The target was a metallo-beta-lactamase domain-containing protein from unclassified Chloroflexota, possibly just one domain of it.

Target sequence: MEVLPNVHALRLRGAQAYLIVEDELTLVDAGHRGSGQIVASYLRRLGRRMDELTRIVCTHGHPDHIGGAHEIAAASGAQVFLHPADNERLRIKLRDVISNPSPGPIVAFLTRPPTDPRPLADGDVLPVLDGLRVVHTPGHTPGSVCLHSPSRRFVIVGDLLQRARGHVTLPNYFFTDDMSLARRSIGRLAELDVDTILFSHYPPCREQARDALRQLAS

Starting minibinder: MDPDSEFFEVAEIFSEVVRLAKSGKFGKKKMKELVEEIFEDFSDDPVYGEFYEILLQIIDEVYAMQKS

Folding the sequences together gives this model.
């Protein structure tokens, strides 16, 4: 559903993704493996074609954010983007599963990785909504990024932040690699001028978003 | 990784099957029969069919490694 002008939230497998609707389409995150049908169905409802999707921008390399990227890219021709600090998450091989058959690595292995994602870097500006800025916010994963629209005053935060009972909170302790680093990244995020926070697992924060970030960072 | 992940249950099945195959308790044919029985009750979602085929490939590889 459209949550901001030109910005649609899609409930994919395991996480929300955001479709930015312009002449070209941009998808932020890709859900778990098998999410391609949901994307295709949503585009049909908008009267848009899969080949109009030119970018898949992953906030980080967890299976519920990158797992659909391969199949969606194959159907659309879209370029997949990921911060290279998360590239190692894409390299779990069949022999690794046999050597150490633990559920975590197996879920990662079952995520069909995109081949050769294009690198994101801190400060990159994508040609989306008159400039969508990449902010490297490591902590949840080493390659976690947020996407900031200065002109539309929103930020897509991936899993850097949670929302509990209407309050913006720290990332999930058990699924965050480095909480101390995540706190420092939140401090950088709190300097942004935003009205709306867009999450992967929660409803948008539209009320006092900037104040919520600054309070969490203090 | 979220332990409530949709695919975590399948990953636990993979883990158990690989461990059992490596133990040598059953032959390759019996291992594939056990996996077929486990996956009979899973969703008809095509993704689970893909996981089944991947697990059969893993079983083949485990037994191939034991020959060398």

All structures and effects on binding described here were computed by a prediction model, not measured in a laboratory.

The first variant combined K22Y, E50Q and I54E. The binder's Lys22 had hydrogen-bonded to the backbone of target Ile98, Glu50 had formed a salt bridge with target Arg33, and Ile54 had rested against target Phe109 and Leu110. The predicted effect was much weaker binding. No reliable bound structure emerged, though placing a charge against a hydrophobic patch was a plausible cost.

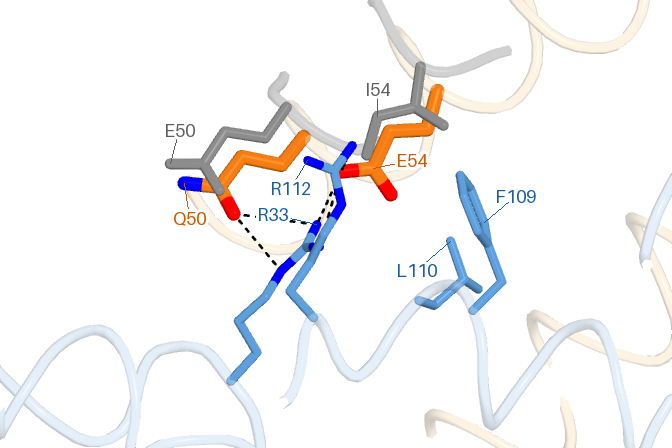
I54E and E50Q near target Arg33, Phe109 and Leu110, with old side chains gray, new ones orange and target residues blue. Throughout, dashed lines are the polar contacts of just the one model drawn; the text counts only contacts that most of the models share.

Next came S5R, S15M and V18I. Binder Ser5 had grazed target His32 and Val107, Ser15 had hydrogen-bonded to the Pro101 backbone, and Val18 had touched Ile98 and Pro101. Compared with the parent sequence, this variant showed a loss of predicted affinity. Arg5 found no stable partner, Met15 lay along target Pro101 to Pro103, and Ile18 touched Val97 and Pro101. Binder Glu12 lost Pro103 and Phe51 lost Arg33, so the long methionine may have shifted the fit.

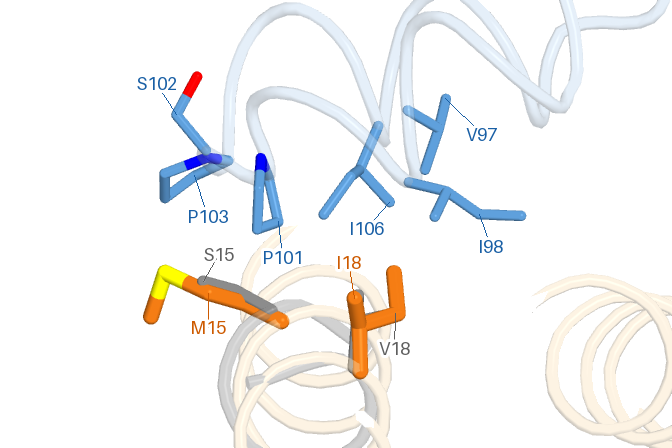
S15M and V18I beside target Val97, Ile98 and Pro101 to Pro103.

E50V and E61R replaced the binder glutamates that had paired with target Arg33 and leaned on target Leu94 and Ile98, respectively. Modelled engagement of the target waned sharply, with no dependable placement of the binder. Losing the salt bridge or reversing the charge at position 61 could have been responsible.

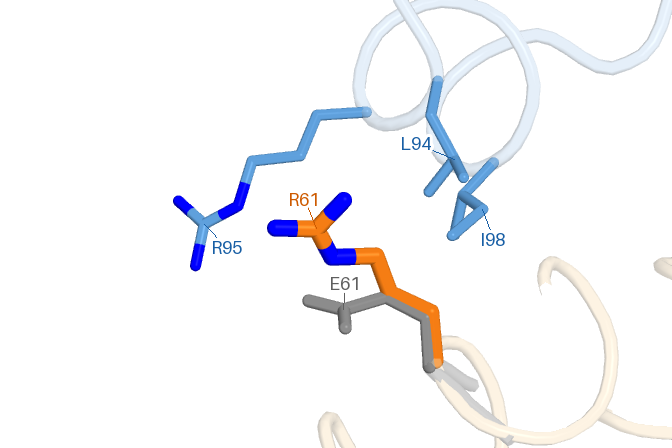
E61R, laid onto the parent's pose, near target Leu94, Arg95 and Ile98.

S5A, I54M and E61K altered the binder's light touch on target His32 and Val107, its packing on Phe109 and Leu110, and its contact with Leu94 and Ile98. Against the parent sequence, the variant was predicted to bind far more weakly. Its position was uncertain, but a positive residue at 61 might again have been unwelcome near target Arg95.

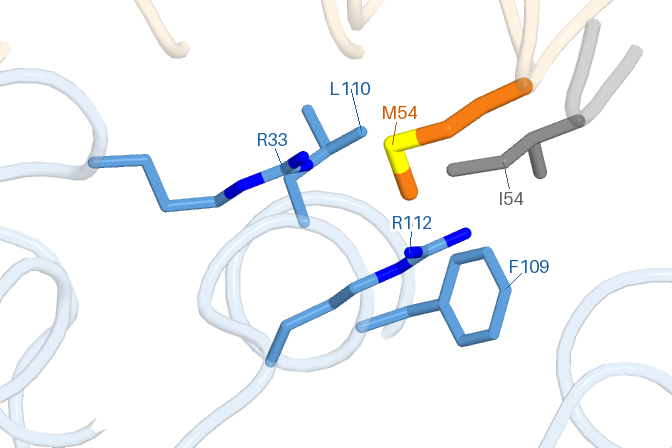
I54M near target Arg33, Phe109, Leu110 and Arg112.

E6S and E61M removed binder Glu6, a salt-bridge partner of target Arg13, and Glu61, the neighbor of target Leu94 and Ile98. Predicted binding deteriorated greatly, and no trustworthy complex formed. Both changes took away negative charge, which perhaps mattered on this arginine-bearing surface.

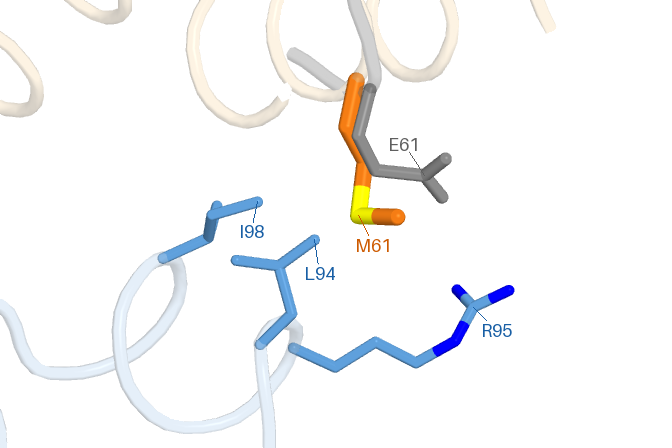
E61M near target Leu94, Arg95 and Ile98.

Another variant carried F7D, Y48K and E61D. Binder Phe7 had packed against target His32 and Arg33, Tyr48 had brushed Arg13, and Glu61 had met Leu94 and Ile98. In summary, the prediction was a major setback, with no settled binding mode. Losing the Phe7 ring and shortening residue 61 probably reduced packing. Every replacement of Glu61 had fared badly, but none had been tested alone.

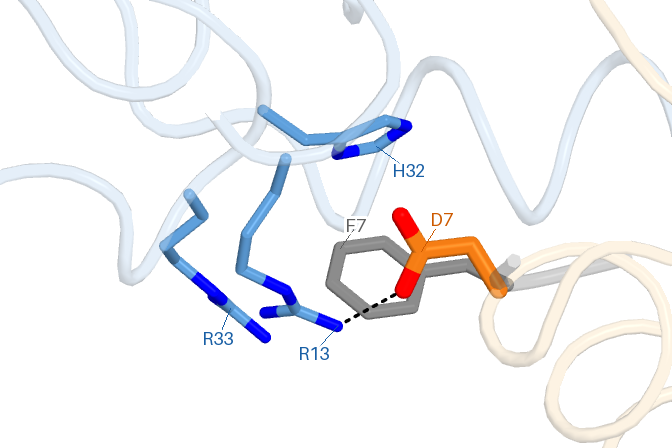
F7D near target Arg13, His32 and Arg33.

S15A and V18I changed the binder serine bonded to the target Pro101 backbone and the valine touching Ile98 and Pro101. The expected effect was stronger binding, and this variant became the parent sequence. Ala15 packed on Pro101, Ile18 kept valine's partners, and binder Lys22 gained a hydrogen bond to the Ser99 backbone, although Ile54 left Phe109 and Met65 left Arg95. Since V18I had also appeared with S5R and S15M, the different result pointed to positions 5 and 15. Small, helix-favoring alanine plausibly suited the proline-rich loop.

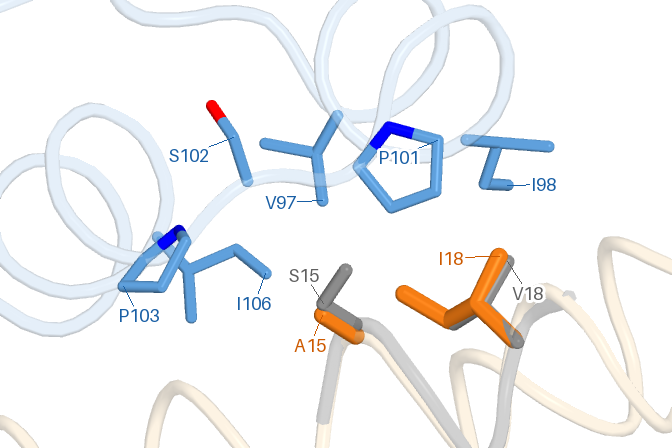
V18I and S15A beside target Ile98, Pro101 and Ser102.

F8Y, R19A and F51M followed. Binder Phe8 had sat on target Pro103, Arg19 had hydrogen-bonded to the Pro101 backbone, and Phe51 had touched Arg33 and Leu110. Relative to the parent sequence, computed affinity fell. Tyr8 retained Pro103 and binder Met1 gained Pro63, but Ala19 hardly reached Pro101, Met51 kept only Leu110, and Ile18 lost Ile98. The missing hydrogen bond and Arg33 contact were likely costs.

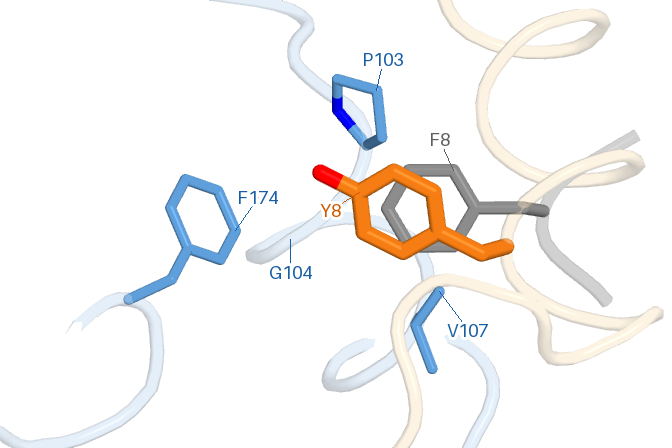
F8Y near target Pro103, Gly104, Val107 and Phe174.

F7Y, F8V and V62M changed binder residues that had packed on target Arg13, His32 and Arg33 (Phe7), Pro103 (Phe8) and Ile98 (Val62). Predicted engagement dropped steeply. Without a credible bound structure the cause stayed unclear, though valine offered Pro103 much less surface than a ring.

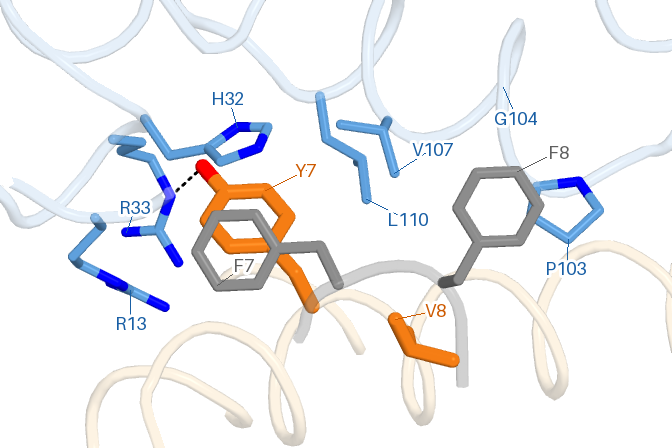
F7Y and F8V near target Arg13, His32, Arg33 and Pro103.

A15S, E50D and F51M were tried together. Binder Ala15 had touched target Pro101, Glu50 had paired with Arg33, and Phe51 had contacted Arg33 and Leu110. Set against the parent sequence, the variant was expected to bind much more weakly. Ser15 regained its backbone hydrogen bond and Asp50 kept the salt bridge, but Met51 held no lasting contact. The binder's Ile18–Ile98, Lys22–Ser99 and Val47–Arg33 contacts with the target also vanished, apparently outweighing small gains at Met1 and Met65.

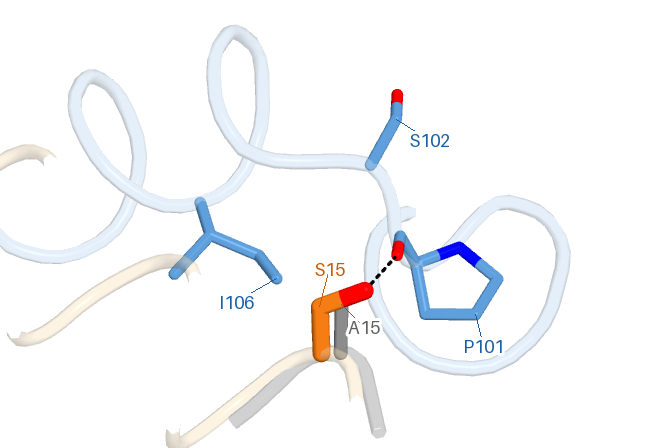
A15S beside target Pro101, Ser102 and Ile106.

In the variant with S5N, F14M and E50S, the outgoing binder residues were Ser5, which had no regular partner, Phe14, which lay on target Ile106 and Leu110, and Glu50, paired with Arg33. Modelled binding deteriorated. Asn5 hydrogen-bonded to target His32, the binder's N-terminus gained contacts with His62, Pro63 and Asp64, and Met14 kept the ring's partners. However, Ser50 scarcely reached Arg33 and Ile18 lost Ile98. Those losses, or poorer filling by methionine, may have dominated.

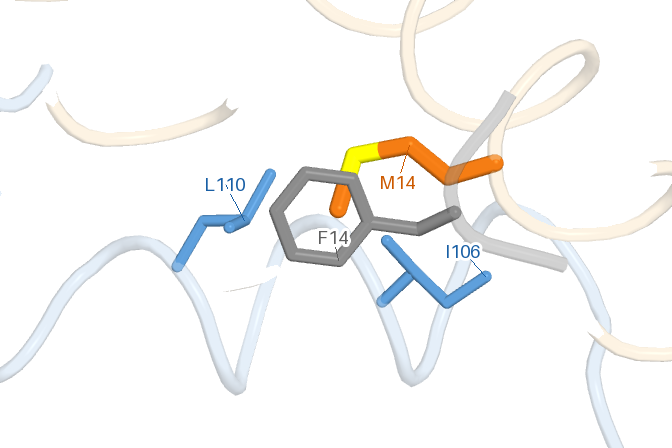
F14M against target Ile106 and Leu110.

M1L, D45R and V47R came next. Binder Met1 had skimmed target His62, Asp64 and Phe175, Asp45 had formed a salt bridge with Arg13, and Val47 had touched Arg33. Overall, this was a large predicted setback. Leu1 packed on Pro63 and Phe175, but Arg45 had no stable contact and Arg47 sat close to the like-charged Arg33. A lost ion pair and added repulsion were the likely reasons.

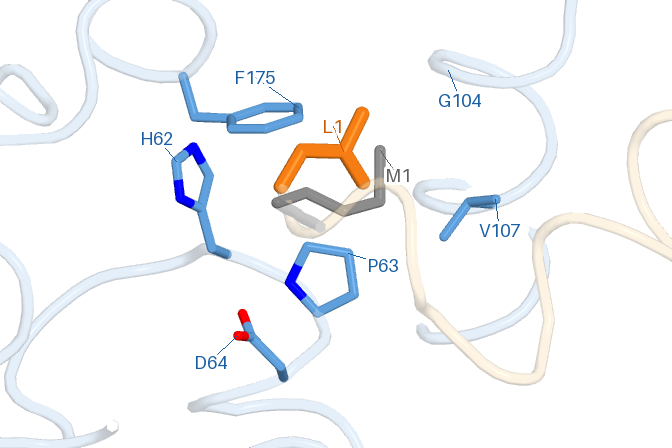
M1L near target His62, Pro63, Asp64 and Phe175.

P3M, A11V and I54W enlarged binder residues that had touched target Phe175 (Pro3), Pro103 and Ile106 (Ala11), and Leu110 (Ile54). The computed effect was far weaker binding. Met3 moved to target Arg13, Val11 added Val107, and Trp54 spread over Arg33, Phe109, Leu110 and Arg112. Meanwhile binder Glu6 lost its Arg13 salt bridge, and Phe8 and Glu12 left Pro103. The extra bulk probably displaced the binder's first helix.

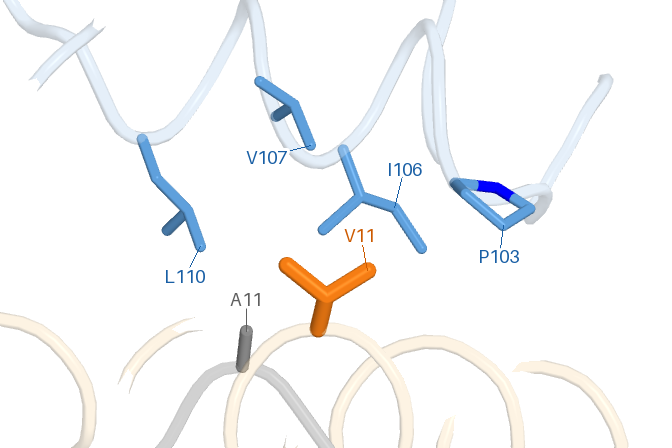
A11V near target Pro103, Ile106, Val107 and Leu110.

S5D, A11G and E50Q replaced the binder's unengaged Ser5, the alanine against target Pro103 and Ile106, and the glutamate paired with Arg33. Compared with the parent sequence, this variant gained predicted affinity, and it was carried forward. Asp5 hydrogen-bonded to target His32 despite the nearby negative Asp64, Gly11 only grazed the target, and Gln50 hydrogen-bonded to Arg33. Binder Met1 packed on Pro63 and Asp64 and bonded through its backbone to Asp159. Glycine may have allowed a closer approach while the N-terminus became better anchored. Evidently, the salt bridge at position 50 was dispensable here.

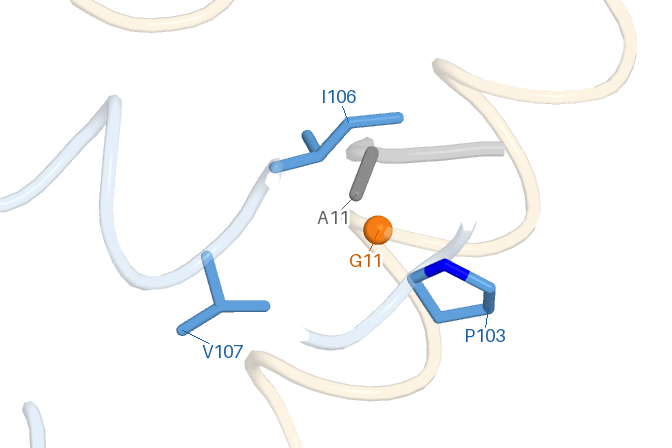
A11G near target Pro103, Ile106 and Val107.

F8W, E37K and F51D were then combined. Binder Phe8 had touched target Pro103 and Phe175, Glu37 had made no consistent contact, and Phe51 had rested on Leu110. Modelled engagement intensified, and the changes were kept. Trp8 added target Gly104, Lys37 stayed clear, and Asp51 formed a salt bridge with Arg33 as Gln50 lost its hydrogen bond. The broader ring and the restored charge pairing could each have helped.

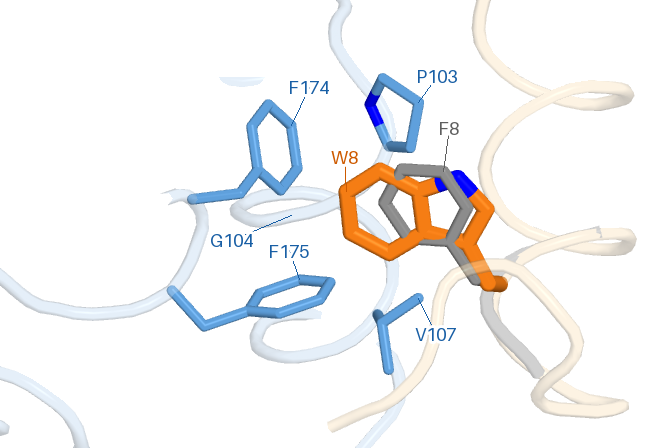
F8W near target Pro103, Gly104 and Phe175.

That variant was the best overall, with a confidently modelled interface and predicted binding far stronger than at the start. It carried S5D, F8W, A11G, S15A, V18I, E37K, E50Q and F51D.

Final sequence: MDPDDEFWEVGEIFAEVIRLAKSGKFGKKKMKELVEKIFEDFSDDPVYGQDYEILLQIIDEVYAMQKS

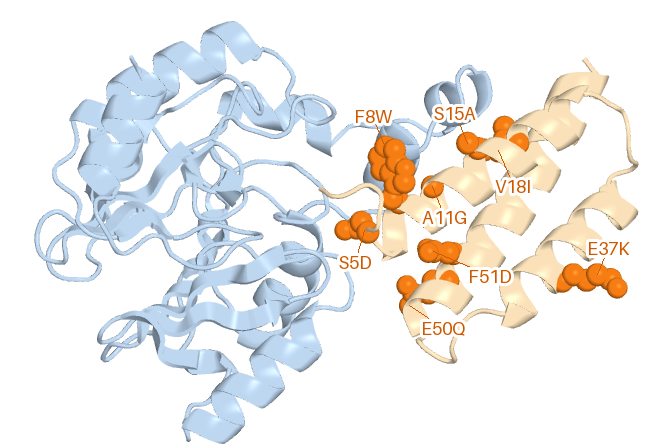
The final complex, with the target pale blue, the binder pale orange and side chains that differ from the start as orange spheres.

The predictions favored a close, largely nonpolar fit along the target's Leu94 to Leu110 stretch. On the binder, this meant a large aromatic at 8, Phe14, small residues at 11 and 15, and aliphatic side chains at 18, 54, 58 and 62, with Glu61 retained. Arg19 and Lys22 supplied hydrogen bonds to the target backbone. Around target Arg13, His32 and Arg33, the favored designs had Phe7, acids at 6 and 45, an acid or polar partner for Arg33 at 50 or 51, and Asp5 for His32, while Met1 reached target Pro63, Asp64 and Asp159. The predictions disfavored variants with positive charge facing the target's arginines, added bulk at 11 or 15, methionine at 51, or replacements of Ile54 or Glu61. Because changes always came in groups, these preferences remained inferences for any single position.